# Reading a nanobody interface with a bacterial DUF2200 protein

Our starting design was a nanobody that sat across a helix, a short loop and the following helix of its target, a bacterial DUF2200 domain-containing protein. Every structure and every change in binding here came from a computational model, and none was measured.

The target: MRQSVFDMKFAKIYPALVQKAERKGRIRAEVDEITAWLTGYSFTQIEEALSSDITYGDFLSNAPAYNSRAELIKGKVCGVQVETIEDPLMKRVRQLDKLVDELAKGKSLEEIKR

The starting nanobody: QWQLVESGGGLVQAGGSLRLSCTASGFSIKYYPMGWYRQTAGNEREWVALIGSFGSTNYADSVKGRFTISRDNAKNTVYLQMNSLKPEDTAVYYCTASPGRFGRGGASLYWGQGTPVTVSS

Here is the predicted structure of the unmutated complex.
Amino acid sequence: MRQSVFDMKFAKIYPALVQKAERKGRIRAEVDEITAWLTGYSFTQIEEALSSDITYGDFLSNAPAYNSRAELIKGKVCGVQVETIEDPLMKRVRQLDKLVDELAKGKSLEEIKR
Amino acid sequence: QWQLVESGGGLVQAGGSLRLSCTASGFSIKYYPMGWYRQTAGNEREWVALIGSFGSTNYADSVKGRFTISRDNAKNTVYLQMNSLKPEDTAVYYCTASPGRFGRGGASLYWGQGTPVTVSS
Repeated sequence: MRQSVFDMKFAKIYPALVQKAERKGRIRAEVDEITAWLTGYSFTQIEEALSSDITYGDFLSNAPAYNSRAELIKGKVCGVQVETIEDPLMKRVRQLDKLVDELAKGKSLEEIKR
Repeated sequence: QWQLVESGGGLVQAGGSLRLSCTASGFSIKYYPMGWYRQTAGNEREWVALIGSFGSTNYADSVKGRFTISRDNAKNTVYLQMNSLKPEDTAVYYCTASPGRFGRGGASLYWGQGTPVTVSS
């Protein structure tokens, strides 16, 4: 049975997101910036999460000030239209995926941070 | 303010090994992709290896299986272990840091001063 993304450790998933961006010439600081913008976590809190055993589901659900402008994130990532996702936690997963995808495709931080 | 200083270059016989080091100052390498390029006389700089901020590695086809890039964030240092050296590996080797769009300039890379490597047959 495949482990759900929510039960995976944040410390396993976040490096993969960063690697996706780095393969396209972006840097970790830019991924940290879009993550902070989306979730309300500080850079220090992201680093603390990376050093802990928290799951990706808990990281996203416990976001201290999840950005209301995340509703403006639309379009496909991984074959899924982000705005059509009904499950709130899965929508947060795909919202971050979409922002990292936009970063990897060369969008500026100003364009990404709606 | 950002500086990269390479060391460990020199003369070695074909088949031999060298370990290059690159120590950074003015920034923490923890947050940046780091890499190595090399330049032979009369040619443009050639990419050799890249290591991501979380340790993923990529190599030019010409060095795969012979060269290993690594990083030690605590020492703010990147290494290039070069094994099974060939005369065609003779070059000046440059350490690089990728500042991304978070960096100051339009240039895509910061560069060290270079360390020469000569592989004799």

Numbering runs sequentially along each chain, without an antibody scheme. In the binder's CDR2, Phe54 nestled among target Pro15, Val18, Arg28 and Leu50, while Ser53 hydrogen-bonded to target Glu22. CDR1 covered target Ile27 and Arg28, and CDR3 brought Arg101 close to the like charge of target Arg26.

This was our first baseline. Throughout, the mutated residues are the binder's, and the partners they touch are the target's.

## 1. Pro33Gln, Ser53Leu, Phe54Trp and Gly100Asn

Pro33 had rested on Glu22 and Ile27, Ser53 had bonded to Glu22, Phe54 had filled the patch around Val18, and Gly100 had grazed Gly25 and Ile27. The mutant was evaluated for binding, and the prediction was strongly unfavorable. No reliable pose emerged. All four side chains grew, so crowding is plausible.

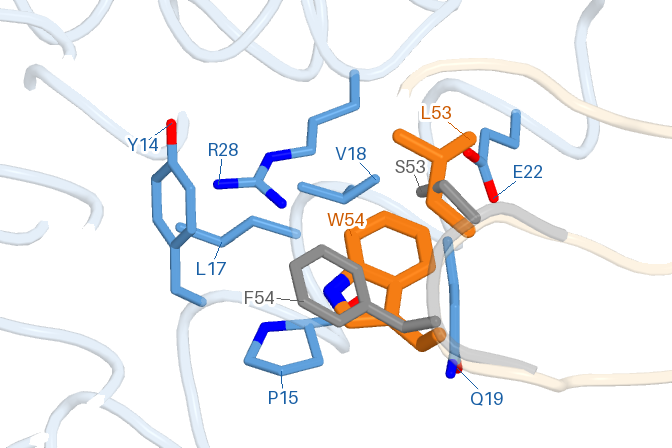
Phe54Trp and Ser53Leu overlaid on the baseline pose near target Val18, Glu22 and Arg28, with old side chains gray, new ones orange and target residues blue. Only one of the repeated predictions is pictured each time, with dashes for its possible hydrogen bonds; a bond that most other predictions lack is treated as absent in the text.

## 2. Tyr31Asp and Ser53His

Tyr31 and Ser53 had both leaned on Arg28, the serine also bonding to Glu22. With these mutations in place, predicted binding fell sharply. The model could not place the binder securely. Any attraction between aspartate and arginine apparently failed to make up for losing the ring and the small hydroxyl.

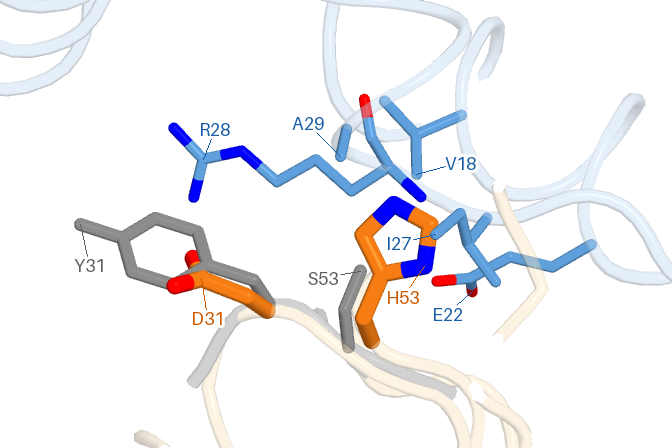
Ser53His and Tyr31Asp overlaid on the baseline pose near target Glu22 and Arg28.

## 3. Pro33Lys and Phe102Ile

Pro33 had lain against Glu22 and Ile27, while Phe102 had no lasting partner. Set against the baseline, this mutant's predicted binding was superior, and it became the new baseline.

Lys33 hydrogen-bonded to the backbone of target Glu22. Binder Tyr31 gained packing and a backbone bond with target Ala29, although binder Lys30 lost its salt bridge to target Glu47. Ile102 found no steady contact. Lysine's reach may have helped, but neither mutation was tested alone.

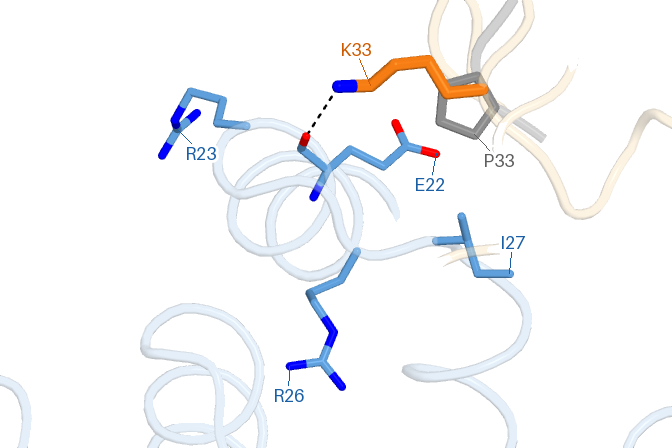
Pro33Lys beside target Glu22, Arg23, Arg26 and Ile27.

## 4. Tyr31Leu and Tyr32Asn

Tyr31 had held Arg28 and Ala29 through packing and backbone bonds, and Tyr32 had covered Ile27. After these mutations, the nanobody was expected to bind more loosely. Its placement was uncertain, but the smaller side chains probably covered this stretch less well than two broad rings.

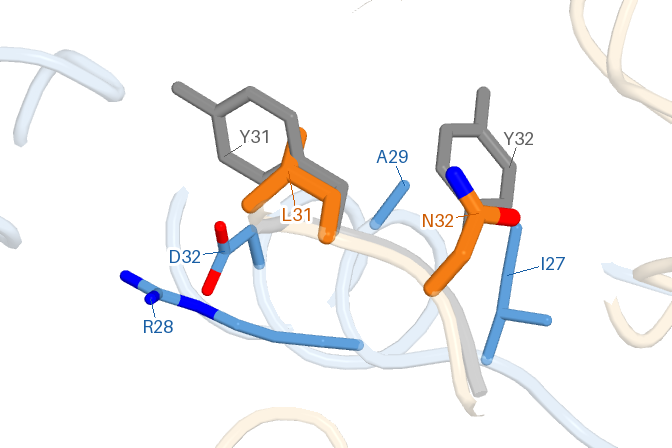
Tyr31Leu and Tyr32Asn beside target Ile27, Arg28 and Ala29.

## 5. Ser56Gly and Gly100Gln

Ser56 had only brushed Gln19, as Gly100 had Gly25, Ile27 and Glu30. The computed verdict on binding was strongly unfavorable. There was no trustworthy pose, and such light contacts hardly explain the loss. Perhaps glutamine was too long for the space beside the target's loop.

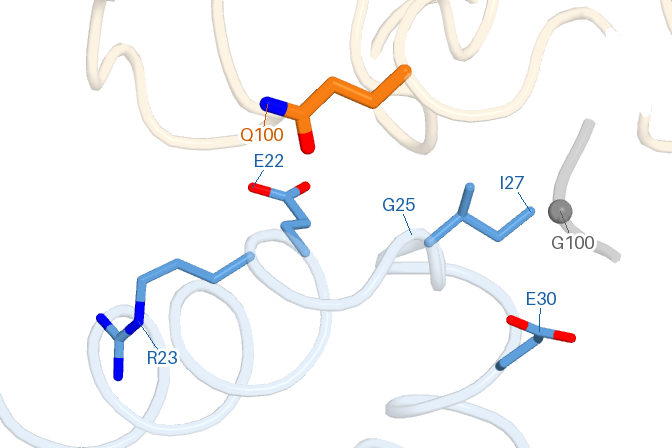
Gly100Gln overlaid on the baseline pose near target Gly25, Ile27 and Glu30.

## 6. Lys30His and Ser53His

Lys30 had skimmed Arg28 and Glu47, while Ser53 had gripped Glu22 with both backbone and side chain. With two histidines in place, modelled binding dropped steeply. The complex was left unresolved. As in the second mutant, a ring at binder position 53 may have displaced the glutamate.

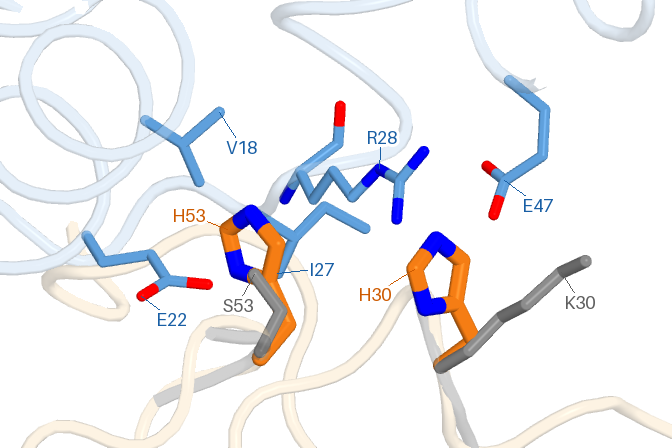
Ser53His and Lys30His overlaid on the baseline pose near target Glu22, Arg28 and Glu47.

## 7. Tyr31Ile, Ser53Tyr, Ser56Tyr and Ser98Leu

Tyr31 had rested on Arg28 and Ala29, and Ser53 had held Glu22. Ser56 had lightly touched Gln19, and Ser98 Gly25 and Ile27. Against the baseline, predicted binding was far inferior. No convincing arrangement appeared, and replacing three serines with bulky residues plausibly held the surfaces apart.

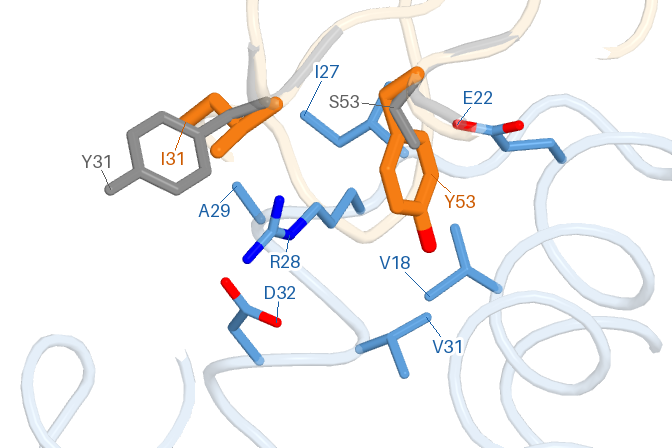
Ser53Tyr and Tyr31Ile overlaid on the baseline pose near target Glu22, Arg28 and Ala29.

## 8. Pro99Thr and Gly100Ser

Both old residues had grazed Ile27, and Gly100 also Gly25 and Glu30. After these mutations, the nanobody was predicted to bind more tightly, and both were carried forward.

Ser100 hydrogen-bonded to target Arg26 and Glu30, while Thr99 made only glancing contact. Binder Arg101 left target Arg26 and formed a backbone bond with target Gly25. Binder Ile102 met target Ser108, and binder Gly103 bonded to target Gly106, though the Tyr31 bond to target Ala29 disappeared. Removing proline and adding a small hydroxyl may together have let CDR3 settle closer.

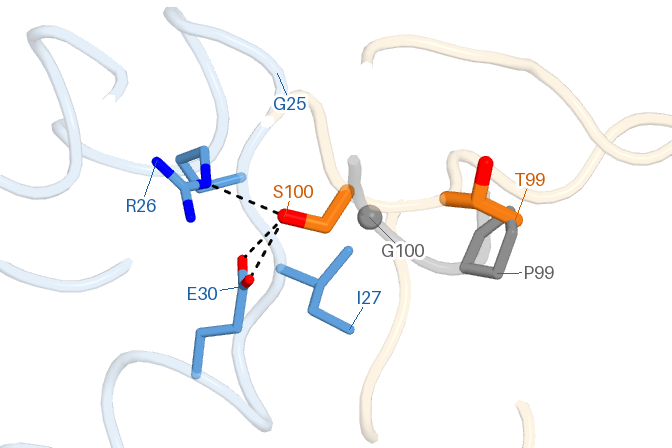
Gly100Ser and Pro99Thr beside target Gly25, Arg26, Ile27 and Glu30.

## 9. Phe54Trp and Arg101Asp

Phe54 had sat among Pro15, Val18, Arg28 and Leu50, and Arg101 had bonded to Gly25. When the pair was evaluated, the predicted effect on binding was strongly unfavorable.

Trp54 kept the same neighbors, whereas Asp101 had no stable contact. The lost backbone bond may have mattered, or the larger ring may have fitted poorly; the contacts alone cannot tell us.

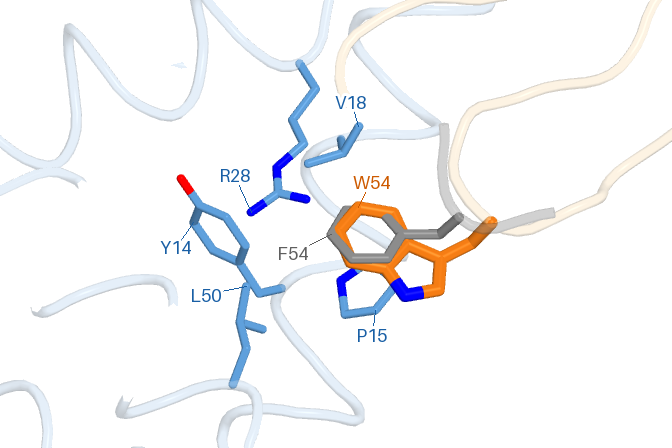
Phe54Trp among target Pro15, Val18, Arg28 and Leu50.

## 10. Ser53Met and Gly103Gln

Ser53 had bonded to Glu22, and Gly103 to the backbone of target Gly106. With these mutations in place, predicted binding fell a long way. No dependable pose was found. Methionine cannot supply serine's hydroxyl, and glutamine may have restricted a bend that glycine allowed.

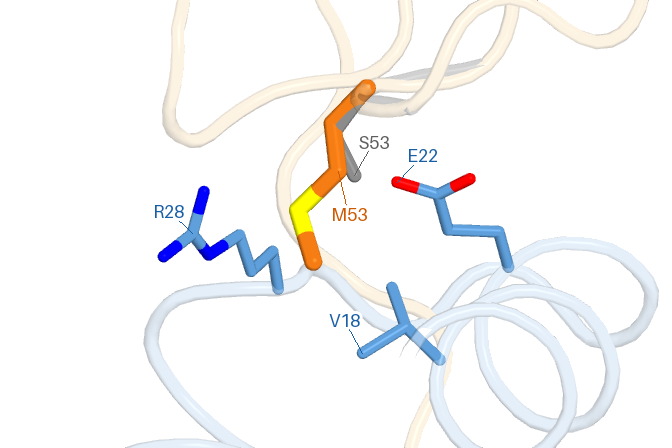
Ser53Met overlaid on the baseline pose near target Val18, Glu22 and Arg28.

## 11. Tyr32Lys and Thr99Asn

Tyr32 had covered Ile27, while Thr99 had skimmed it and Gly25. Compared with the baseline, this mutant's computed binding was far inferior. Its position remained doubtful. As in the fourth mutant, a polar replacement probably suited the target's isoleucine less well than an aromatic face.

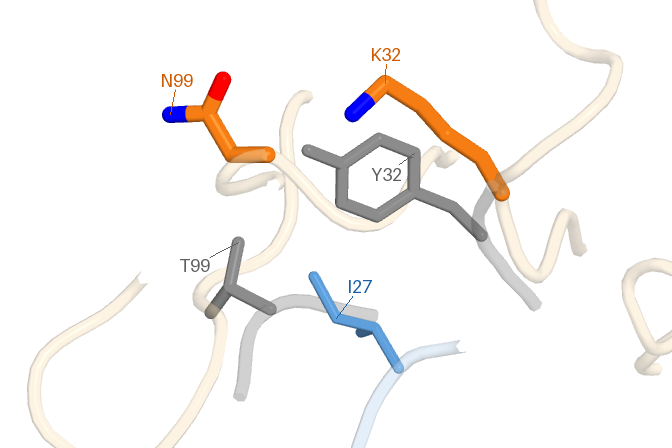
Tyr32Lys and Thr99Asn beside target Ile27.

## 12. Tyr31Val, Gly52Tyr, Phe54Gln and Gly103Thr

Tyr31 had held Arg28 and Ala29, Gly52 had brushed Glu22, Phe54 had occupied the Val18 patch, and Gly103 had bonded to Gly106. After these mutations, the nanobody was expected to bind far more loosely.

It adopted a different pose, with Tyr52 against target Phe6 and Leu89, among others, and Gln54 bonded to target Ser61. Val31 had no steady partner, and Thr103 scarcely reached target Glu48. The move probably reflected a spoiled fit at the original site.

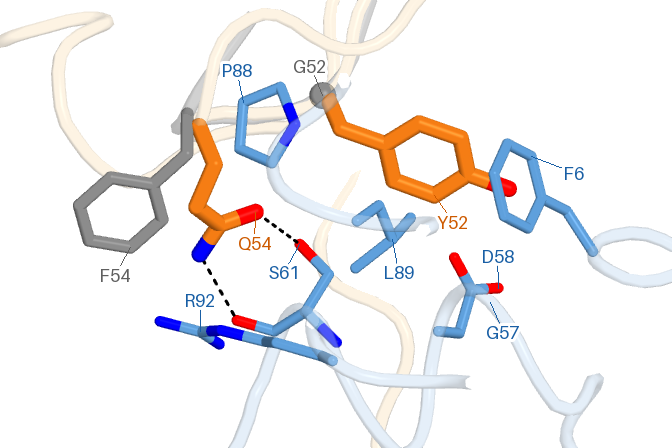
Phe54Gln and Gly52Tyr near target Phe6, Ser61 and Leu89, with the baseline binder overlaid on the mutant's pose.

## 13. Ser53Lys, Phe54Asp, Ser56Glu and Arg101Thr

Ser53, Ser56 and Arg101 had bonded to Glu22, Gln19 and Gly25 respectively, and Phe54 had filled its usual patch. The model's call on binding was strongly unfavorable. It offered no credible pose. Three new charges in CDR2, one facing a largely hydrophobic surface, were probably costly to bury.

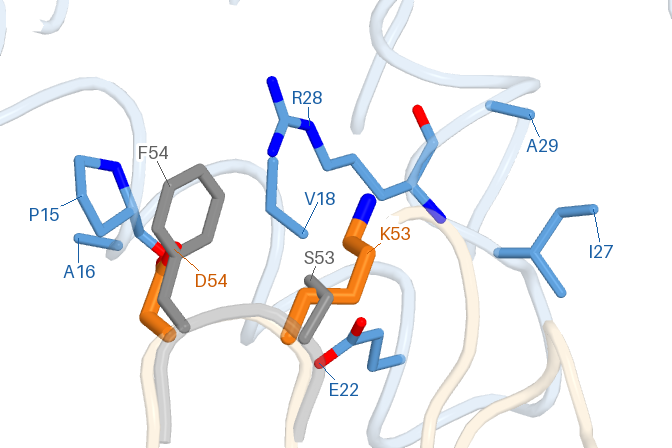
Phe54Asp and Ser53Lys overlaid on the baseline pose near target Val18, Glu22 and Arg28.

## 14. Phe54Ile and Gly103Gln

Phe54 had spanned Pro15, Val18, Arg28 and Leu50, while Gly103 had held Gly106. With this pair in place, modelled binding declined sharply. The geometry was uncertain. A branched hydrophobe may be a poor substitute for a flat ring, although Gly103Gln, shared with the tenth mutant, could also be responsible.

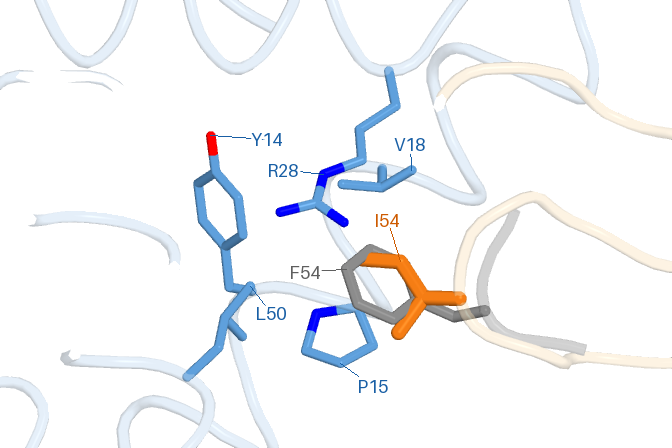
Phe54Ile among target Pro15, Val18, Arg28 and Leu50.

## 15. Phe54His and Ser100Asn

Phe54 had covered that same patch, and Ser100 had bonded to Arg26 and Glu30. Beside the baseline, predicted binding was far inferior. The model settled on no clear pose. Histidine may have been too polar for the patch, and asparagine too large for serine's place.

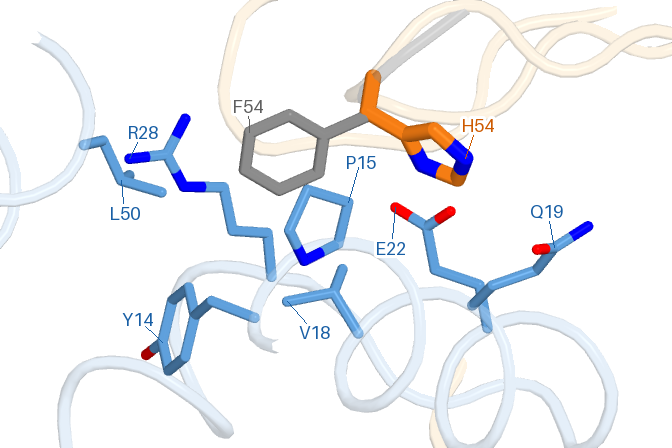
Phe54His overlaid on the baseline pose near target Pro15, Val18, Arg28 and Leu50.

## 16. Lys33Arg, Ser56Thr, Arg101Asn and Ile102Glu

Lys33 had bonded to the Glu22 backbone, Ser56 to Gln19 and Arg101 to Gly25, while Ile102 had rested on Ser108. After these mutations, the nanobody was predicted to bind more tightly, and all four were kept.

Arg33 preserved lysine's contacts, and Thr56 added packing to its bond with target Gln19. Asn101 kept the bond to target Gly25, packed against it, and also bonded to the backbone of target Lys24. Glu102 only grazed target Arg26 and Gly106, and the bonds to those residues from binder Ser100 and Gly103 were lost. A closer fit at binder positions 56 and 101 may have outweighed those losses, though no mutation was isolated.

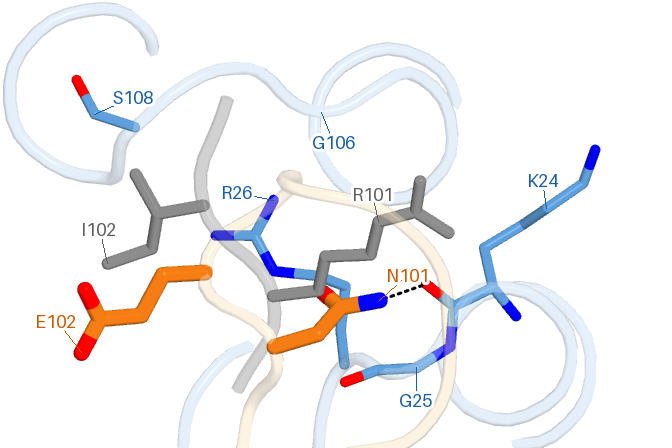
Arg101Asn and Ile102Glu beside target Lys24, Gly25, Arg26, Gly106 and Ser108.

## What this target wants

That mutant ranked best overall, with a confidently modelled interface and predicted binding far better than the start. It carried Pro33Arg, Ser56Thr, Pro99Thr, Gly100Ser, Arg101Asn and Phe102Glu.

Its sequence: QWQLVESGGGLVQAGGSLRLSCTASGFSIKYYRMGWYRQTAGNEREWVALIGSFGTTNYADSVKGRFTISRDNAKNTVYLQMNSLKPEDTAVYYCTASTSNEGRGGASLYWGQGTPVTVSS

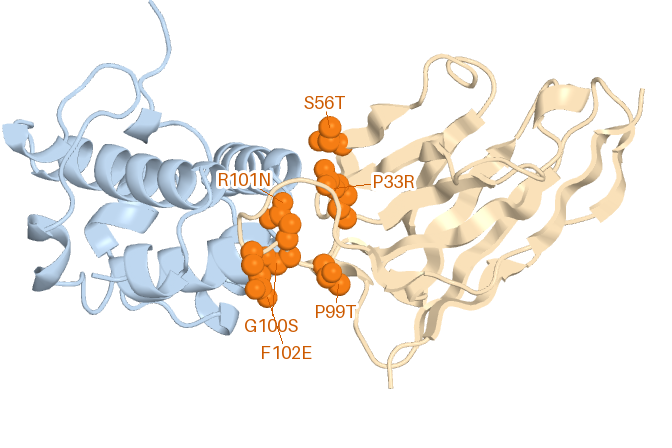
The whole final complex, with the target pale blue, the binder pale orange and side chains that differ from the start as orange spheres.

So what should we take away? Mutations always came in groups, so each preference is an inference. The predictions favor a binder core of Ser53, offering a small hydroxyl to target Glu22, and Phe54, laying a nonpolar ring among target Pro15, Val18, Arg28 and Leu50. They also favor aromatic residues at binder positions 31 and 32, over target Arg28 and Ile27. Nearby, binder Lys30 paired with target Glu47 in the final model.

Around that core, they favor hydrogen bonds from side chains of suitable length: lysine or arginine at 33 for the target's Glu22 backbone, threonine at 56 for target Gln19, serine at 100 for target Glu30, and asparagine at 101 for the target's Lys24 and Gly25. They argue against bulk at binder position 53, any tested replacement of Phe54, removing the rings at 31 and 32, and amide side chains at 100.